# Minibinder design against a DUF19 domain-containing protein

The target is a DUF19 domain-containing protein from Larinioides sclopetarius.

Target sequence: MLSTFVRCLKDFQDKCDPESSHIFASEEEYNGMYGVFSEVCEEGTFLNRIATENLRCFNQTFQTTSCPEKMKAITGPYRSPRVNTEDEDDYTLPIDIMCLQDILESNCIAADIGKNCGKEALEATMEFFRRTFYIQETCGKRNAETLLRGVDAFNLDQEQKAIVIATLESVIISAKE

Starting binder: GLEEYIFLLKGAEFLHKFLYKKKQIAEQEGDVGSPATKKYIAALKFSQGEIKKIQQMYIDKIKELEAQL

Predicted starting complex, target first:
Amino acid sequence: MLSTFVRCLKDFQDKCDPESSHIFASEEEYNGMYGVFSEVCEEGTFLNRIATENLRCFNQTFQTTSCPEKMKAITGPYRSPRVNTEDEDDYTLPIDIMCLQDILESNCIAADIGKNCGKEALEATMEFFRRTFYIQETCGKRNAETLLRGVDAFNLDQEQKAIVIATLESVIISAKE
Amino acid sequence: GLEEYIFLLKGAEFLHKFLYKKKQIAEQEGDVGSPATKKYIAALKFSQGEIKKIQQMYIDKIKELEAQL
């Protein structure tokens, strides 16, 4: 179902306007997204085994995680509510702050999964974020450089700061190639 | 089972957030009326429809299980 959803988005992109901005930034992004959603449902894959063995644990962790509150504490000062909405969770962020939040949120979720569901579940979650290119849309070289220069201004603990710095340095290095 | 539908909804919500993020980027880099922004708005409507279908499947499964009691 979800891999079919991803394929439908690709078809929509290709048919409607092939010369404008694309829903998927590259064939690699599409293949990664389609691949992970296909493999989660495919018997015999690592992702399927981990999802099946830990299904309730994943769902319980998603329901109970404090990661959204932790992200609100860090990026909340930069959030702008959207016009014509009553939903507090419907906001905009500057793109560089979106990059910061994506890095922290993905690592926070993976850590909670690892704590609650075990090391293999953590590894599967990190593989999912990596293969879907979770941070790459917001964490371009320019955004990464800007964040790195200002990283000390954010309310980050030592572990969060280390994760952010390492990730941003990796992004900058990859972009030069 | 019900847990599979809950997990499926999380996957659909992930894809919805993916599209929403791309829309925000397009709006901040261009204008609201651009072809890129209009494409993401259409994709978000499709995404919301898929989420509603999954939510309805979940509701229908609950009713099926309640009828067995």

All structures and outcomes here are model predictions rather than experimental results.

## Trial 1

If binder Gly11 goes to Leu and Tyr20 to Trp, predicted binding is better. On the first helix, Gly11 hardly reaches the target, whereas leucine meets target Phe37 and Phe128, probably filling a hydrophobic gap. Position 20 trades a hydrogen bond to target Asp90 for packing against target Tyr91. Either swap could be responsible, and both carry forward as the parent for the next trial.

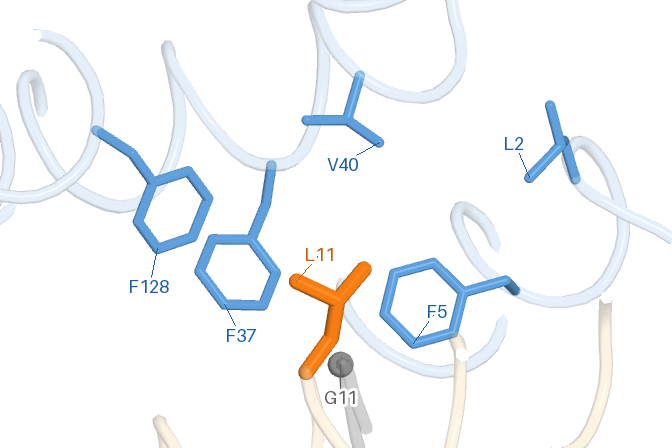
Gly11 to Leu near target Phe37 and Phe128, with the old side chain gray, the new orange and target residues blue. Only one of the repeated predictions is pictured each time, with dashes for its possible hydrogen bonds; only those that persist from model to model count as bonds in the text.

## Trial 2

The variant with Glu4 to Asp and Lys22 to Tyr is predicted to bind worse, so the parent stays. The shorter Asp4 only grazes target Leu55. Tyr22 hydrogen-bonds to target Glu29 but gives up lysine's salt bridges to target Glu29 and Glu137, suggesting that this acidic patch prefers a positive charge.

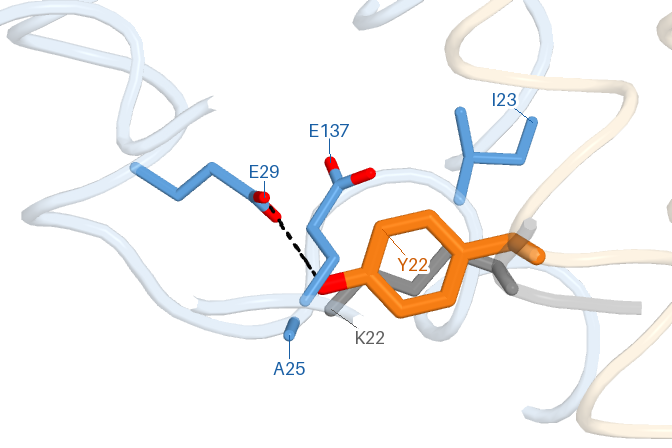
Lys22 to Tyr beside target Glu29 and Glu137.

## Trial 3

Under Glu4 to Gln and Lys10 to Leu, predicted affinity moves downward, and neither swap is kept. Gln4 loosens against target Leu55. Leu10 lies against target Phe62 as lysine did, but binder Phe7 loses that ring. These modest shifts reveal no clear cause.

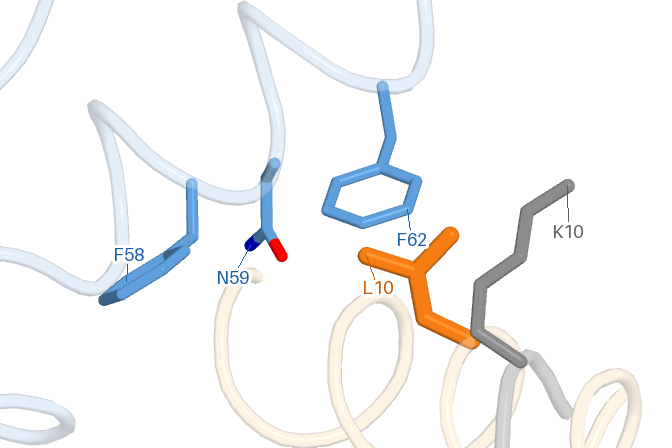
Lys10 to Leu beside target Phe62.

## Trial 4

If Phe7 goes to Leu and Leu11 to Val, binding is likely to be poorer, so the parent stands. Phe7 spans target Ala51, Leu55, Phe58 and Phe62, of which leucine retains only Leu55. Val11 picks up target Leu2 but loses target Phe128. The smaller side chains probably underfill this hydrophobic surface.

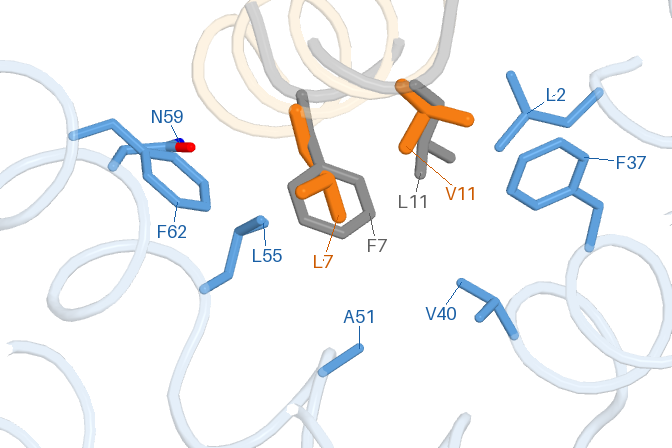
Phe7 to Leu and Leu11 to Val near target Phe37, Leu55 and Phe62.

## Trial 5

The Glu3 to Ser, Glu4 to Tyr variant is modelled to bind worse and is dropped. Ser3 keeps the backbone hydrogen bond to target Asn59 but loses the side-chain bond and the contact with target Arg56, plausibly loosening the start of the helix. Tyr4 merely brushes target Cys41 and Leu55.

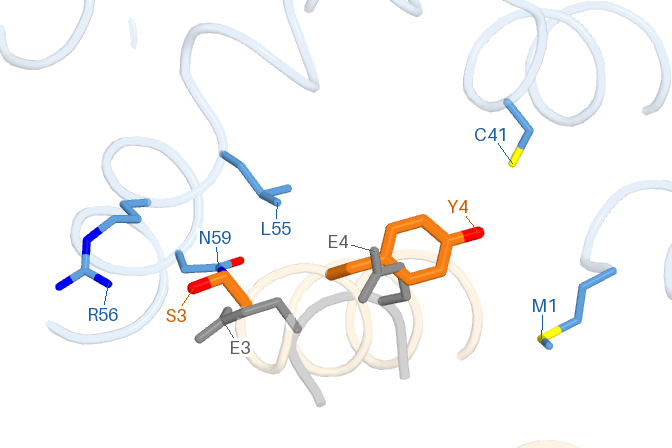
Glu3 to Ser and Glu4 to Tyr near target Leu55, Arg56 and Asn59.

## Trial 6

Under Leu11 to Gly and Gly30 to Tyr, computed affinity falls, and the parent is retained. Position 30, in the binder's loop, makes no lasting target contact either way. Glycine gives up the packing against target Phe37 and Phe128, the likelier cause, though an effect on the loop's shape remains possible.

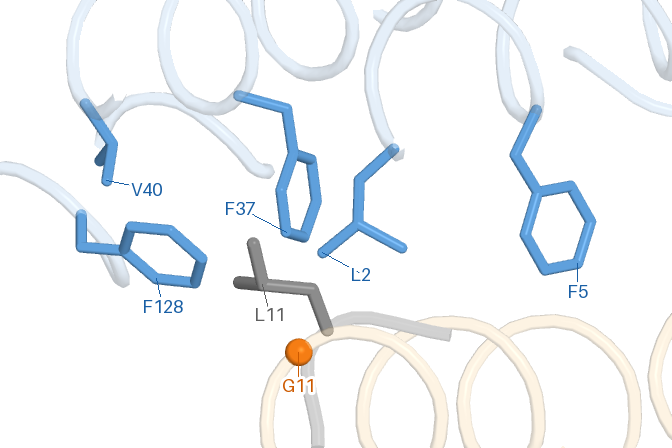
Leu11 to Gly near target Phe37 and Phe128.

## Trial 7

If Leu15 goes to Phe and Phe18 to Tyr, binding is likely to be comparable, leaving the parent in place. Phe15 keeps target Met33 and Phe37 and adds target Phe12 and Phe24. Tyr18 adds a hydrogen bond to target Glu29, while binder Lys22 loses its salt bridge to target Glu137. Gains and losses may cancel.

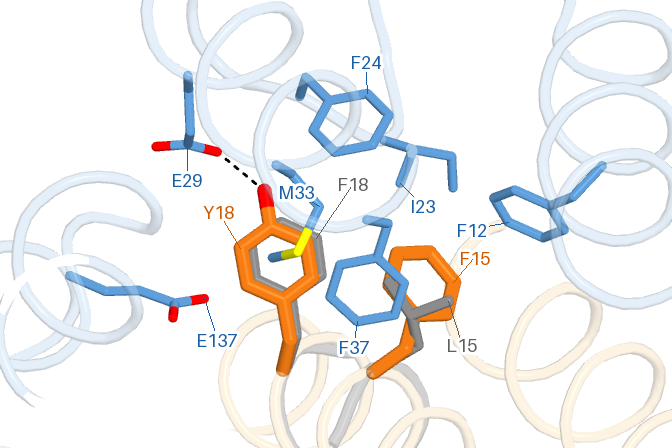
Leu15 to Phe and Phe18 to Tyr near target Phe24, Glu29 and Met33.

## Trial 8

The Lys21 to Glu, Glu27 to Lys variant is predicted to bind about as well and is not adopted. Glu21 loses salt bridges to target Asp102 and Glu137 and puts like charge near Asp102. Lys27 trades a bridge to target Arg82 for bridges to target Asp87 and Asp89, and binder Lys17 pairs with target Asp102, which may compensate.

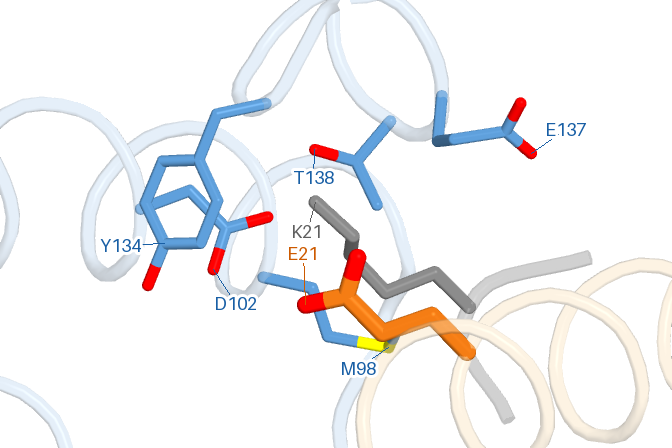
Lys21 to Glu near target Met98, Asp102 and Glu137.

## Trial 9

Under Leu15 to His and Lys39 to Arg, predicted affinity holds level, and so the parent stays. His15 keeps target Met33 and Phe37 and reaches target Phe12, so a somewhat polar ring seems acceptable here. On the second helix, position 39 simply shifts from target Ser21 to His22.

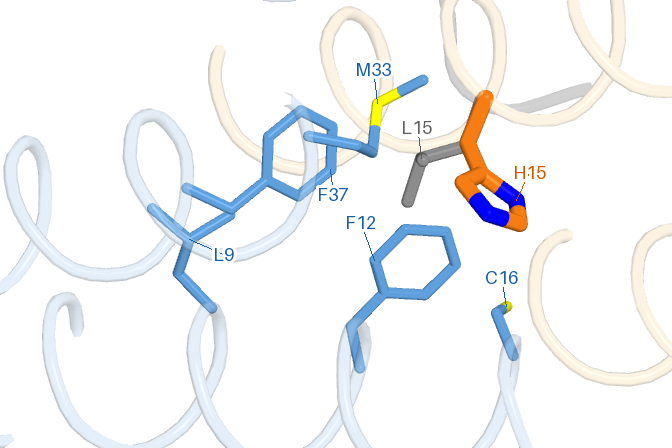
Leu15 to His near target Phe12, Met33 and Phe37.

## Trial 10

If Tyr5 goes to Pro and Leu8 to Asn, binding is expected to be poorer, and both swaps are discarded. Neither position holds the target before or after, although binder Glu4 slips from target Leu55. The cause may be structural, since proline and asparagine both suit helices poorly.

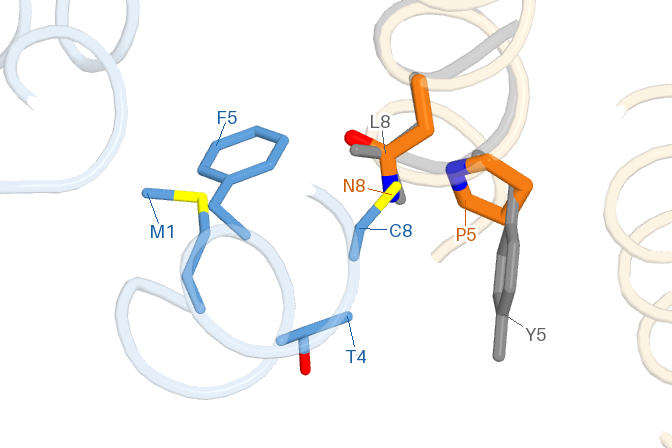
Tyr5 to Pro and Leu8 to Asn near target Met1 and Phe5.

## Trial 11

The Glu27 to Tyr, Val32 to Glu variant is predicted to bind better and becomes the parent. Late in the first helix, Tyr27 replaces a salt bridge to target Arg82 with a hydrogen bond to target Asp87. Loop position 32 stays clear of the target. Binder Glu29 now meets target Ile95, and binder Lys22 and Leu44 gain contacts with target Ile23. The benefit may come from this resettling, and neither swap can be credited alone.

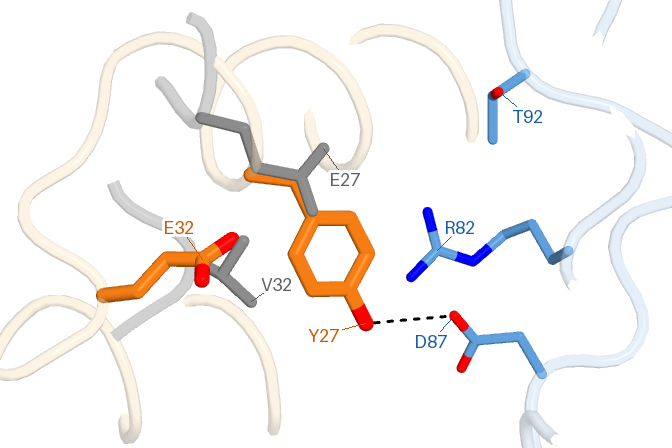
Glu27 to Tyr and Val32 to Glu with target Arg82, Asp87 and Thr92.

## Trial 12

Under Ile6 to Phe and Phe7 to Tyr, predicted affinity drops sharply, so the parent remains. Phe6 keeps target Asn59 and adds Gln63, while Tyr7 keeps its old partners and adds target Phe5. However, binder Leu11 loses target Phe37, and binder Lys22 and Glu29 lose their newly gained contacts. The added bulk may displace the helix.

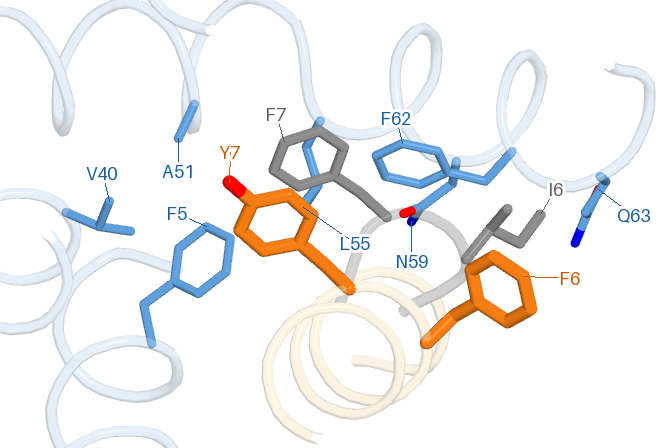
Ile6 to Phe and Phe7 to Tyr near target Leu55, Asn59 and Phe62.

## Trial 13

If Leu11 goes to Gly and Tyr40 to Leu, binding is likely to be far poorer, and the parent is kept. Gly11 again vacates the hydrophobic site. On the second helix, Leu40 still touches target His22 and Ile23, but loses target Ser21 and the hydrogen bond to the His22 backbone. Both helices probably lose an anchor.

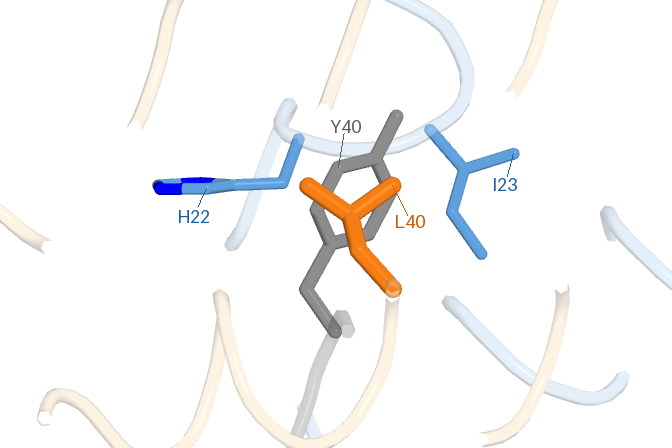
Tyr40 to Leu beside target His22 and Ile23, with the old binder overlaid on the new pose.

## Trial 14

The Phe7 to Tyr, Ile25 to Val variant is computed to bind about as well and does not replace the parent. Tyr7 keeps phenylalanine's partners and adds target Val40, while Val25 still meets target Ile95 and Glu137. Tyrosine thus seems tolerated, pointing to Phe6, or the pairing, as the problem in trial 12.

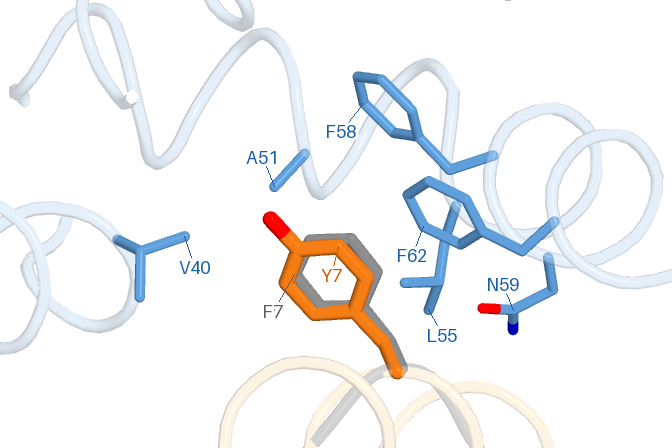
Phe7 to Tyr among target Val40, Leu55, Phe58 and Phe62.

## Trial 15

Under Leu15 to Lys and Glu29 to Asp, modelled affinity declines, and the swaps are dropped. Lys15 leaves target Leu2, Val6, Met33 and Phe37, touching only target Phe12. A full charge probably suits this hydrophobic site less than the rings tried earlier. The shorter Asp29 also loses target Ile95.

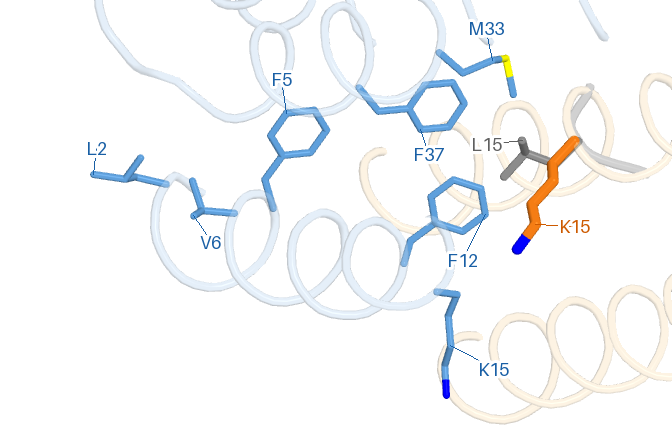
Leu15 to Lys near target Phe12, Met33 and Phe37.

## Trial 16

If Glu4 goes to Leu and Ile6 to Leu, binding is likely to be comparable, so the parent stands. Position 4 nearly loses target Leu55, and position 6 nearly loses target Asn59. Both contacts appear dispensable, suggesting that the earlier losses involving position 4 had other causes.

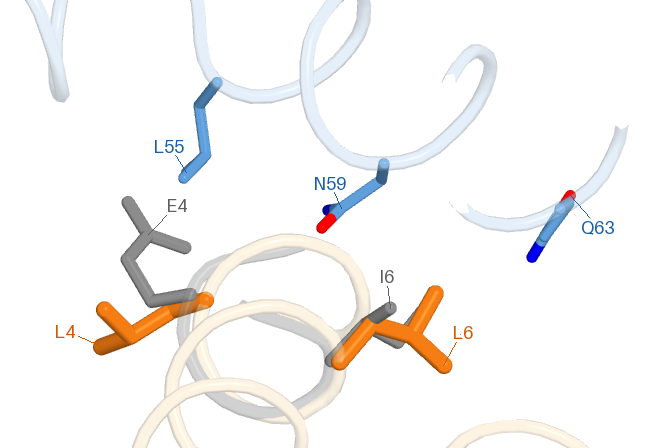
Glu4 to Leu and Ile6 to Leu near target Leu55 and Asn59.

## Trial 17

The Ala12 to Pro, Ile25 to Pro variant is predicted to bind far worse and is discarded. Ala12 only skims target Leu2 and Ile25 meets target Ile95 and Glu137, but the variant cannot be placed reliably on the target. Proline lacks the backbone NH that helices depend on, so these swaps probably distort the main binding helix.

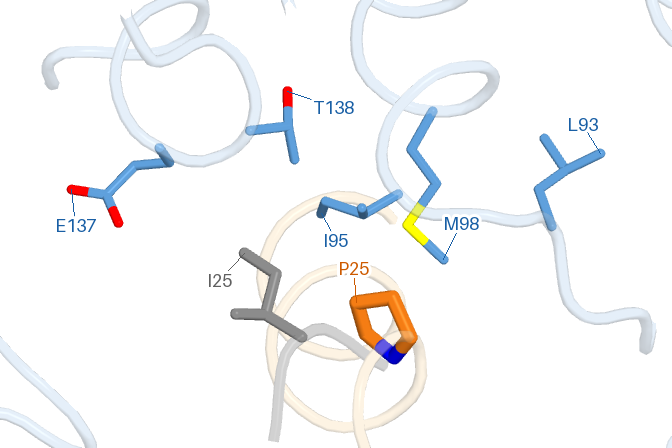
Ile25 to Pro near target Ile95 and Glu137.

## Trial 18

Under Tyr27 to Ile and Tyr40 to Leu, predicted affinity falls steeply, and the parent stays. Ile27 loses the hydrogen bond to target Asp87. Leu40 retains only target His22, without the backbone bond, and binder Leu44 leaves target Ile23. Both Leu40 variants fare badly, implicating the loss of Tyr40, though that swap is never tested alone.

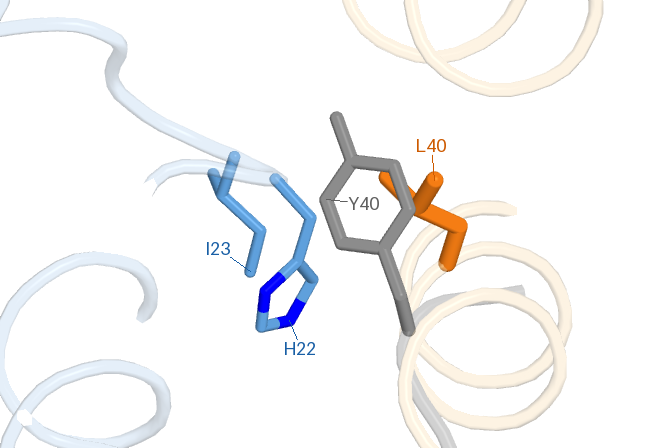
Tyr40 to Leu beside target His22 and Ile23, with the old binder overlaid on the new pose.

## What the predictions favor

The best design comes from trial 11 and carries Gly11 to Leu, Tyr20 to Trp, Glu27 to Tyr and Val32 to Glu. It is predicted to bind better than the starting binder, with a confidently modelled interface.

Final binder: GLEEYIFLLKLAEFLHKFLWKKKQIAYQEGDEGSPATKKYIAALKFSQGEIKKIQQMYIDKIKELEAQL

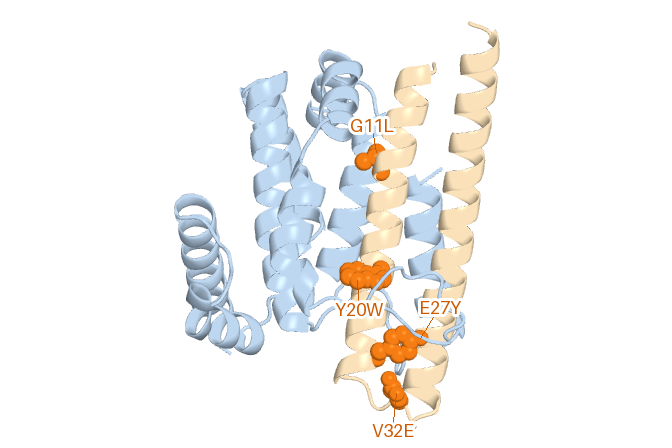
The final complex, with the target pale blue, the binder pale orange and the side chains changed from the start as orange spheres.

The predictions favor an unbroken first helix with a large hydrophobic face. Binder position 7 suits Phe or Tyr against target Leu55, Phe58 and Phe62, and position 11 suits Leu against target Phe37 and Phe128. Binder Phe14, never varied, covers the same region. Positions 15 and 18, by target Met33, accept Leu, Phe or His and Phe or Tyr, respectively.

Around that core, the favored design pairs binder Glu3 with target Arg56 and Asn59, and binder Lys17, Lys21 and Lys22 with target acids, although Lys21 appears replaceable when other charges compensate. Binder Trp20 lies against target Tyr91, Tyr27 bonds to target Asp87, and Tyr40 holds the target's Ser21 to Ile23 loop.

With the caveat that every swap comes in a pair, the predictions disfavor helix prolines, smaller residues at binder positions 7 and 11, Phe at 6 beside Tyr7, Lys at 15, and losing Glu3, Lys22 or Tyr40.